Biochemist: How does a binder hold on to a helix that mixes exposed hydrophobic side chains with charged ones? It has to cover the former without stranding the latter. That is the problem posed by this DUF4440 domain-containing protein from a Candidatus Melainabacteria bacterium.

The target sequence is: MDTTTVQYEIQVLEDKLVEAELRPDPNFFQTYLDDNAIMVNEGNAAMMKDKVVAAHQPGAGPKFTRVEMFDMQIIDHGTAAVVVCNGEYEMPGKTHKLKFTRTWVKKPEGWRIVSGTVA

The starting nanobody is: QVQLQESGGGLVQAGDSLRLSCAASGRTDDIKIMGWFRQAPGKEREFVAGIFWRLRNSHYADFVKGRFTISRDNVKNTVYLQMNSLKPEDTAVYYCAAAVDYSSLDKPESYAYWGQGTQVTVSS

Computed backbone of the complex, before any changes:
């Protein structure tokens, strides 16, 4: 077997995350962001959970026609996992190429994102 | 509500390559995972390869040993299995399958939709 249990569990959650970016789903982020999660976009103020959830409400952000994550590495630390990947977010006439990190921590209620960066 | 159609099977000689295709239609937005399974006569259906629909991360059974590659074409809703360095023991009916949830990738019971199968025969 070439994938650990943690790596598989995180792949499932990362697949759901891509769907929740493409068809914006605030409920995904309400569930899977830790209450104290911090998200950092280079050059901008850090975003806390409430702002991330709000940004995924219908009509709140750009309408993407394609969202992909690729070259994903999932580093298994047992009760934590670090994800590094590339992403492409496509809008009509424009494609954004991004690099992500995300840190997942296994809490009693399941895996939660505690931190992430985008560049 | 998801329909799967395999193609590309046939008779080849040991060492040859073959590419299987699986076209998905219907409610393809419901698909979470696609898999390839195979069944030789008198044997149970066994996992060959699987791929996440959105991430396109792939997983392989141990017997594949780098010989097969699963891939996906988002535009055509088609999944491929590139099979290289084929051996007589790869002879089987190959099935494409789709799961609408994230159960076990390598278990047939996790998959709700199945194609009809395509025969691959590898002669020595």
């Amino acid at each position: 077997m070439d994938t650990t249990t943690v790596q598989y569990e995180i792949q499932v959650l990362e697949d759901k995350l891509v769907e929740a970016e493409l068809r914006p789903d605030p409920n995904f982020f309400q569930t899977y962001l830790d209450d104290n999660a911090i998200m950092v976009n280079e050059g901008n103020a850090a975003m806390m959970k409430d702002k991330v959830v709000a940004a995924h409400q219908p009509g709140a952000g750009p309408k993407f026609t394609r969202v992909e994550m690729f070259d994903m590495q999932i580093i298994d630390h047992g009760t934590a996992a670090v994800v590094v990947c590339n992403g492409e977010y496509e809008m009509p006439g424009k494609t954004h190429k991004l690099k992500f990190t995300r840190t997942w921590v296994k809490k009693p209620e399941g895996w939660r994102i505690v931190s992430g960066t985008v560049a | 509500q998801v329909q799967l159609q395999e193609s590309g099977g046939g008779l080849v000689q040991a060492g040859d390559s073959l590419r299987l295709s699986c076209a998905a239609s219907g409610r393809t937005d419901d698909i979470k995972i696609m898999g390839w399974f195979r069944q030789a006569p008198g044997k149970e259906r066994e996992f060959v390869a699987g791929i996440f629909w959105r991430l396109r991360n792939s997983h392989y059974a141990d017997f594949v040993k780098g010989r097969f590659t699963i891939s996906r074409d988002n535009v055509k809703n088609t999944v491929y299995l590139q099979m290289n360095s084929l051996k007589p023991e790869d002879t089987a009916v190959y099935y494409c399958a789709a799961a609408v949830d994230y159960s076990s990738l390598d278990k047939p019971e996790s998959y709700a939709y199945w194609g009809q199968g395509t025969q691959v025969t590898v002669s020595s």

Structural biologist: All the structures and outcomes here are computed, not measured. Numbering runs sequentially along each chain, with no antibody scheme. Each step mutates the template, meaning the best binder so far, and is judged against it.

Biochemist: Binder I33, in CDR1, only grazes the target's Y8. How does I33→P affect the bound state?

Structural biologist: It is predicted to be destabilised, with no reliable pose. So small a contact hardly explains that; proline may distort the loop's backbone.

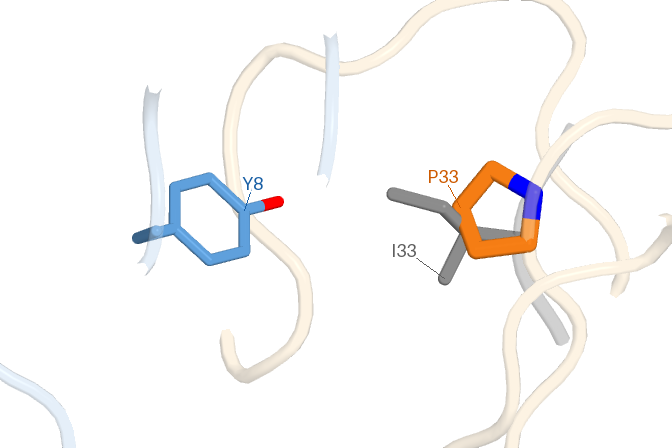
I33→P beside target Y8, with the old side chain gray, the new one orange and target residues blue. In every panel, a dashed line is a polar contact in that particular model; the text follows the consensus of the predictions, so the two can differ.

Biochemist: L105, in CDR3, rests on target Y8 and hydrogen-bonds to it through the backbone. Does L105→I improve affinity?

Structural biologist: Yes, predicted affinity improves, and this becomes the template. Isoleucine keeps both contacts and also reaches the target's M1. The extra hydrophobic packing probably outweighs a hydrogen bond lost between binder H59 and target T3.

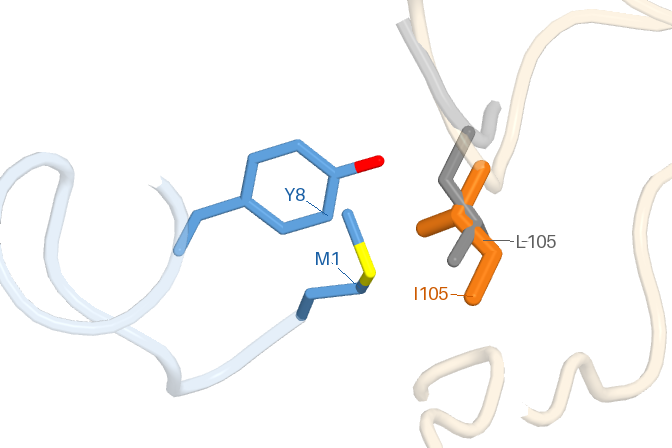
L105→I with target M1 and Y8.

Biochemist: L55, in CDR2, lies against target Q11, E14, D15 and M72, with a backbone hydrogen bond to D15. Would L55→F hurt the grip?

Structural biologist: Yes, it is expected to weaken binding. The pose shifts, and the ring meets target Q7, Q11, M72, Q73 and I74. New salt bridges form to target D15, but that backbone bond goes, as does binder F52's packing on target V12. The ring seems too bulky for leucine's niche.

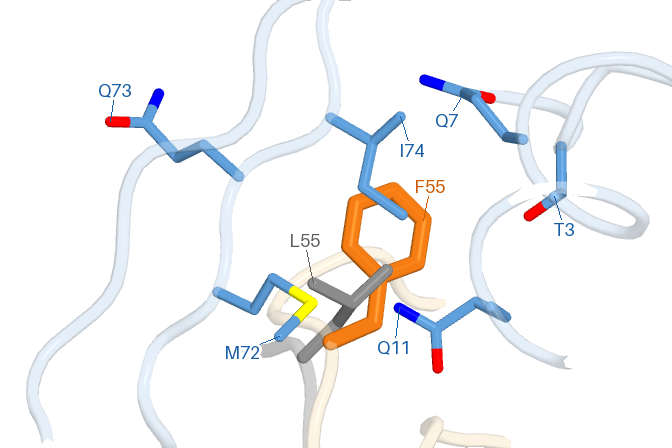
L55→F, with the old binder laid onto the new pose, near target Q7, Q11, M72, Q73 and I74.

Biochemist: Y102, in CDR3, covers target V12, D15 and K16 and hydrogen-bonds to D15, while I33 skims Y8. What does I33→L/Y102→M do to the complex?

Structural biologist: The modelled complex is greatly destabilised, and no dependable pose emerges. Methionine cannot replace tyrosine's hydroxyl or flat face, which may matter, but the two mutations can't be separated here.

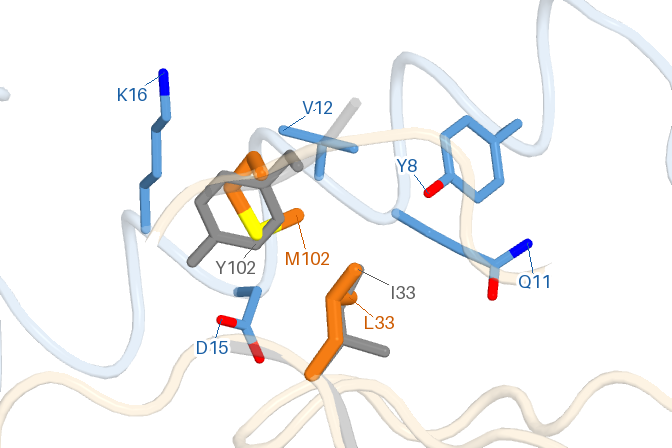
I33→L/Y102→M laid onto the template's pose, with target Y8, V12, D15 and K16.

Biochemist: L55 and Y102 both touch the target's D15. Does L55→S/Y102→L raise affinity?

Structural biologist: No, predicted affinity drops sharply, and the binder has no convincing placement. Serine would leave leucine's niche underfilled, and leucine at 102 has no hydroxyl for D15. Either could be responsible.

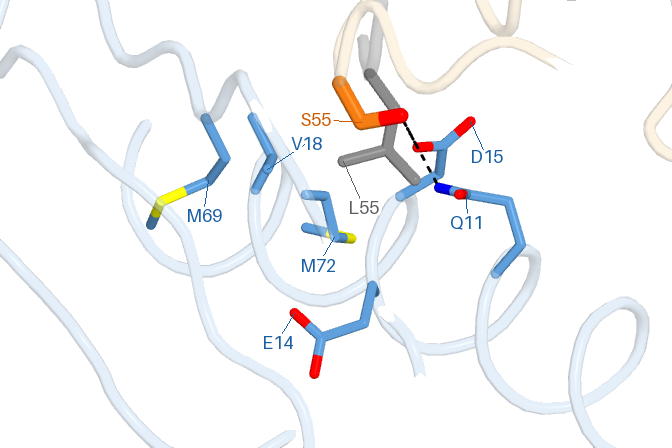
L55→S among target Q11, E14, D15, V18, M69 and M72.

Biochemist: Back to I33, at the edge of target Y8. Would I33→R loosen the hold?

Structural biologist: Yes, the computed binding weakens. Arginine still only brushes Y8, and binder D29 stops packing against target R23. Isoleucine may help shape CDR1, although the contacts say little.

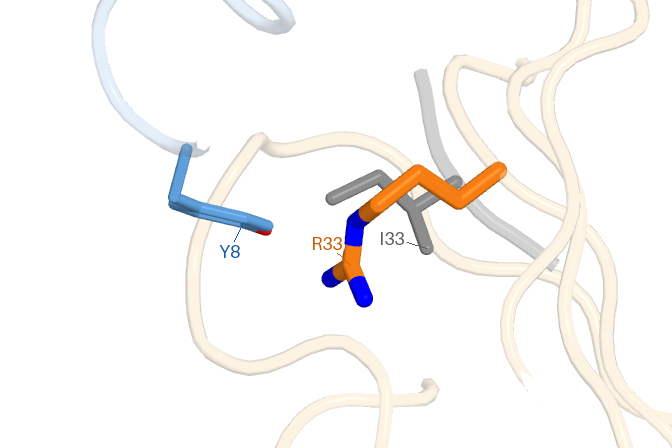
I33→R beside target Y8.

Biochemist: L55 sits between the target's helix and M72, and S103, in CDR3, lightly touches target Y8 in this template. How does the bound state respond to L55→F/S103→L?

Structural biologist: It is predicted to be strongly destabilised, without a trustworthy pose. Phenylalanine alone costs less, so leucine at 103 seems to add harm, perhaps through crowding.

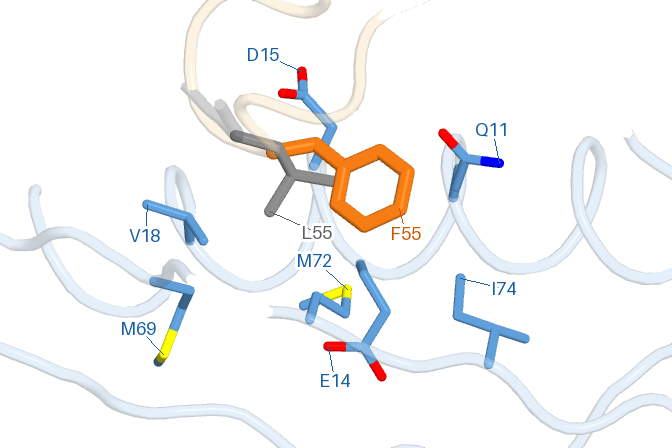
L55→F laid onto the template's pose, with target Q11, E14, D15, M69 and M72.

Biochemist: H59, in CDR2, contacts target M1 and T3 and hydrogen-bonds to Q11; Y102 spans target V12, D15 and K16. Is affinity higher with H59→Y/Y102→E?

Structural biologist: No, it is predicted to fall steeply, and no pose is credible. Glutamate would put negative charge beside target D15, a plausible cost, but the effect of tyrosine at 59 stays unknown.

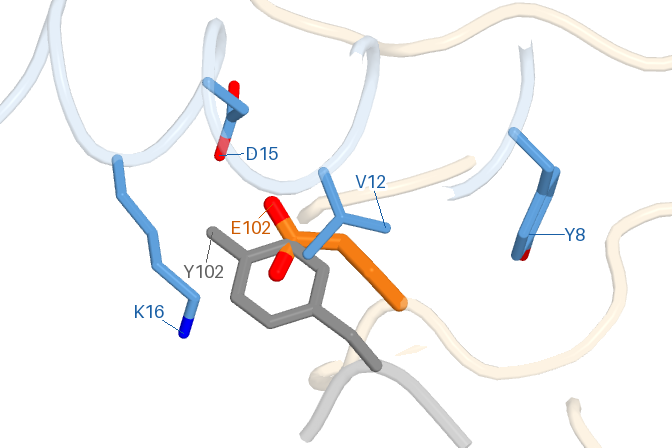
Y102→E with target Y8, V12, D15 and K16.

Biochemist: R56, in CDR2, forms a salt bridge with target E68 and leans on F70, while Y102 bonds to target D15. Would R56→S/Y102→D weaken the grip?

Structural biologist: Yes, severely in the prediction, leaving the pose unresolved. Serine cannot make the salt bridge, and aspartate would face another acid. I can't divide the blame.

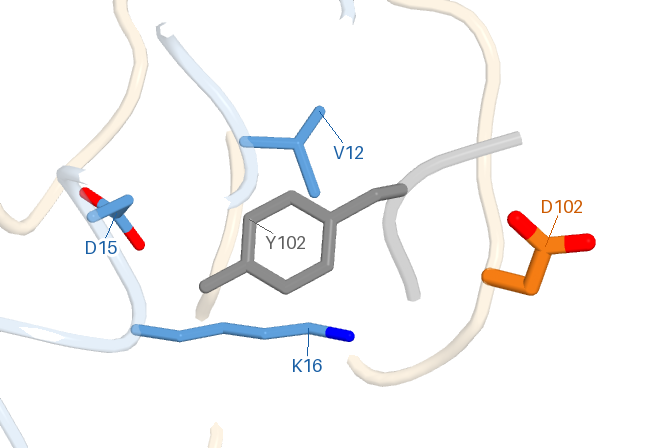
Y102→D laid onto the template's pose, with target V12, D15 and K16.

Biochemist: R54, in CDR2, packs against target D15 and V18, bonds to D15 through its backbone and pairs with E19, though target R23 is close. I33 is still beside target Y8. What is the impact of I33→E/R54→H?

Structural biologist: The computed bound state is much less stable, with no settled pose. Histidine is shorter and mostly neutral, so it probably forfeits the E19 salt bridge. But other replacements of I33 do harm alone, so glutamate may contribute.

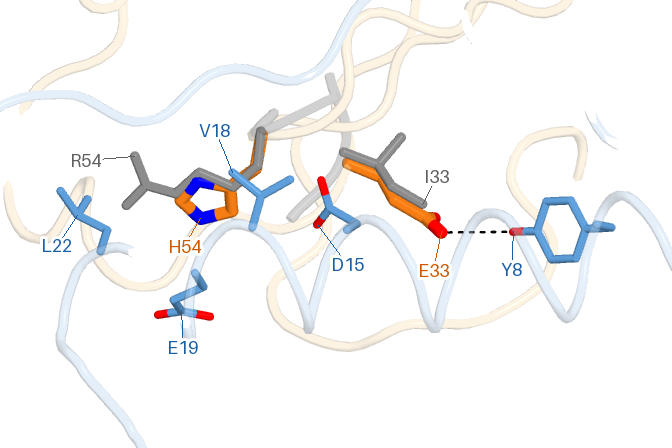
I33→E/R54→H with target Y8, D15, V18, E19 and L22.

Biochemist: Y102 lies over target V12, between acidic D15 and basic K16. Does Y102→R on its own improve affinity?

Structural biologist: No, predicted affinity drops a long way, and no reliable pose remains. This isolates the position. Arginine could in principle pair with D15, so charge alone seems insufficient. I infer that the patch suits a neutral ring tipped with a hydroxyl, which fits all the other substitutions here.

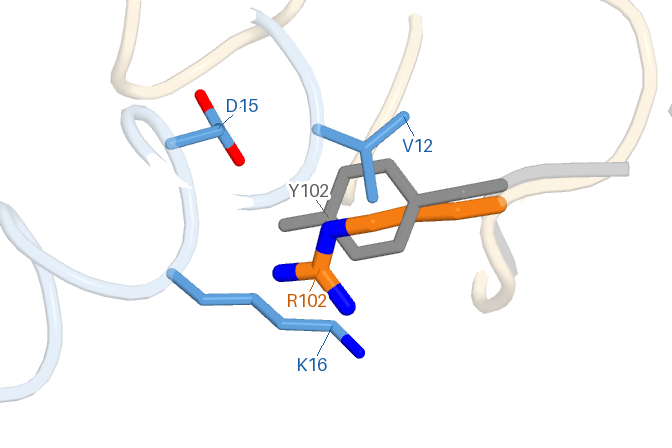
Y102→R laid onto the template's pose, with target V12, D15 and K16.

Biochemist: D101, in CDR3, has no lasting target contact; I105 touches target M1 and Y8, with a backbone bond to Y8. Would D101→E/I105→Y hurt binding?

Structural biologist: No, it is expected to improve it, and both mutations enter the template. Tyrosine lies against target M1, T3 and Y8, although the backbone bond goes, along with binder D106's contact with M1. E101 makes no steady contact. Broader coverage by the ring may help, but neither mutation is tested alone.

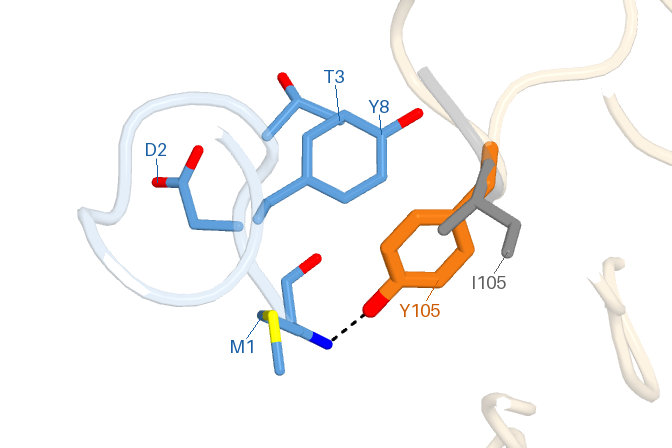
I105→Y with target M1, D2, T3 and Y8.

Biochemist: L55 still contacts target Q11, E14, D15 and M72. How does L55→I change the bound state?

Structural biologist: It is stabilised in the model, so I55 is carried forward. Isoleucine keeps those contacts and the backbone bond to D15. Binder N57 gains a hydrogen bond to target M72's backbone, and binder H59 regains its bond to target T3. Binder R56 leaves target F70 and the like-charged R66. Different branching at the same size probably lets CDR2 settle better.

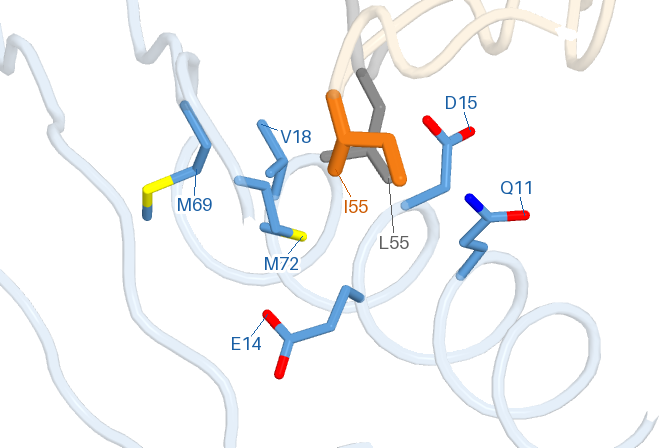
L55→I among target Q11, E14, D15, V18, M69 and M72.

Biochemist: F52, in CDR2, sits on target Y8, Q11, V12 and D15. Does F52→W increase affinity?

Structural biologist: No, predicted affinity falls markedly. Tryptophan touches the same residues. Binder I55 loses its backbone bond to target D15, while binder R54 gains one to target M69 and binder R72 pairs with target E68. Those exchanges don't explain so large a drop; the bigger ring may fit awkwardly in this template.

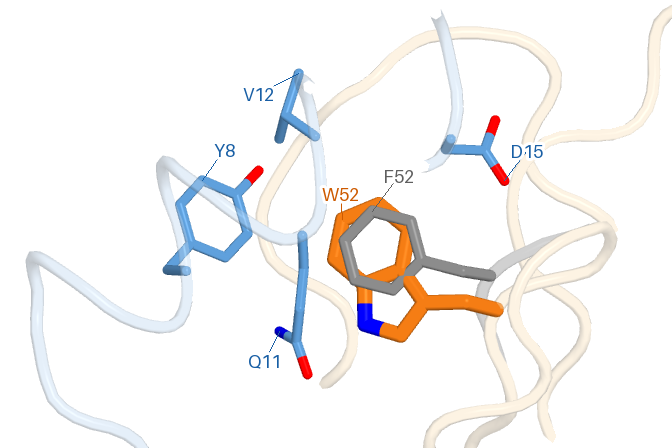
F52→W with target Y8, Q11, V12 and D15.

Biochemist: S103 now makes a backbone hydrogen bond to target Y8. Would S103→G harm the grip?

Structural biologist: No, modelled binding holds about steady, and the template keeps serine. Glycine makes the same bond, suggesting that the serine side chain adds little.

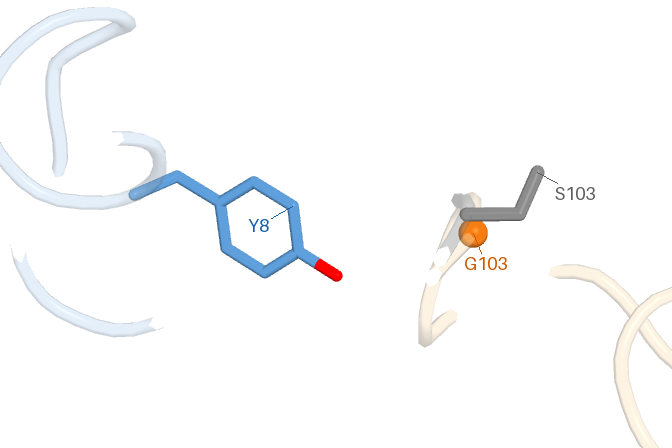
S103→G beside target Y8.

Biochemist: F52 covers target Y8, Q11, V12 and D15, whereas A99, in CDR3, has no persistent target contact. What does F52→W/A99→L do to the bound state?

Structural biologist: It is predicted to be stabilised, and the pair joins the template. W52 keeps the packing and adds a hydrogen bond to target Q11. Binder R54 trades its backbone bond and packing with target D15 for a salt bridge, and bonds to target M69's backbone. Binder I55 also reaches M69, while binder D29 loses its salt bridge to target R23.

L99 makes no steady target contact, yet it is the only difference from tryptophan alone. It may support the ring or the loops from within the binder. Its effect without tryptophan is unknown.

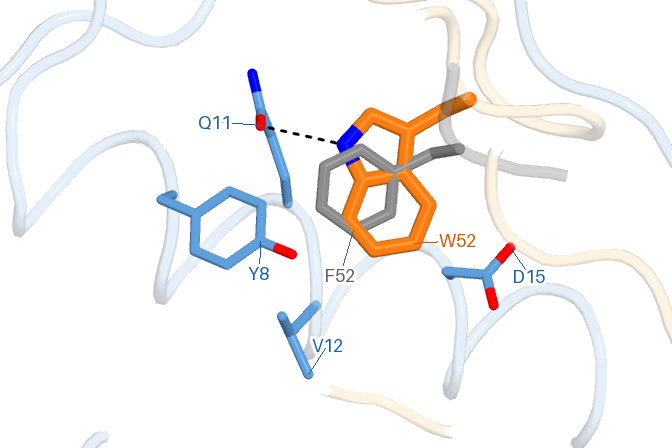
F52→W, in the A99→L variant, with target Y8, Q11, V12 and D15.

Biochemist: N57, in CDR2, rests on target Q11 and bonds to M72's backbone, and S103 bonds to target Y8. Does N57→D/S103→T improve affinity?

Structural biologist: No, computed affinity drops heavily, with no dependable pose. Aspartate lacks asparagine's amide donor, and threonine's branch could crowd CDR3. Either might account for it.

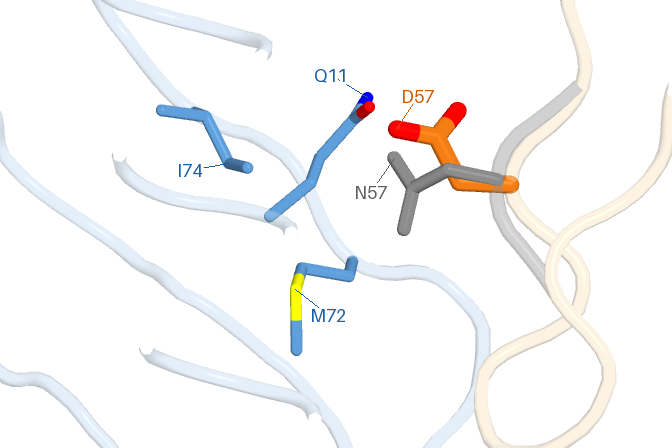
N57→D laid onto the template's pose, with target Q11, M72 and I74.

Biochemist: Which design comes out best overall?

Structural biologist: The one carrying F52→W/L55→I/A99→L/D101→E/L105→Y. It is predicted to bind far better than the start, with a confidently modelled interface.

Its sequence is: QVQLQESGGGLVQAGDSLRLSCAASGRTDDIKIMGWFRQAPGKEREFVAGIWWRIRNSHYADFVKGRFTISRDNVKNTVYLQMNSLKPEDTAVYYCAALVEYSSYDKPESYAYWGQGTQVTVSS

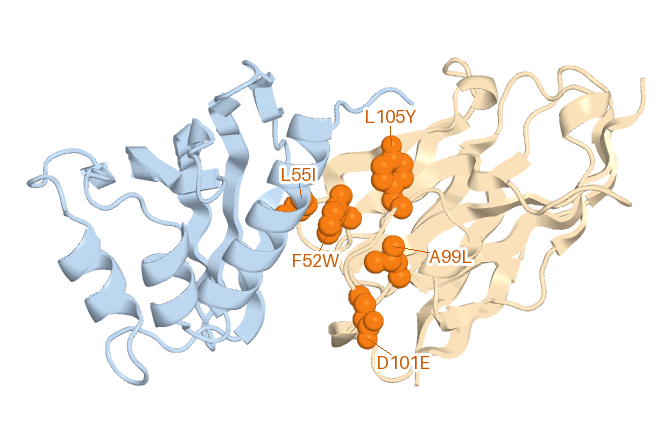
The whole final complex, with the target pale blue, the binder pale orange and side chains that differ from the start as orange spheres.

Biochemist: So what does this target want from a binder?

Structural biologist: The predictions favor aromatic cover along the target's helix. That means binder Y102 over V12, D15 and K16, and binder W52 over Y8, Q11, V12 and D15, provided L99 accompanies it. Binder Y105, which arrives with E101, covers target M1 and Y8. Position 55 suits a mid-sized aliphatic side chain, preferably isoleucine, against target Q11, M69 and M72.

Around that core, the best model pairs binder R54 with target D15 and E19, and binder R56 and R72 with target E68. Binder N57 and H59 supply hydrogen bonds. None of these is tested singly.

The predictions argue against replacing Y102, putting phenylalanine at 55, using tryptophan at 52 on its own, or placing proline or arginine at 33. Position 103 seems safest kept small.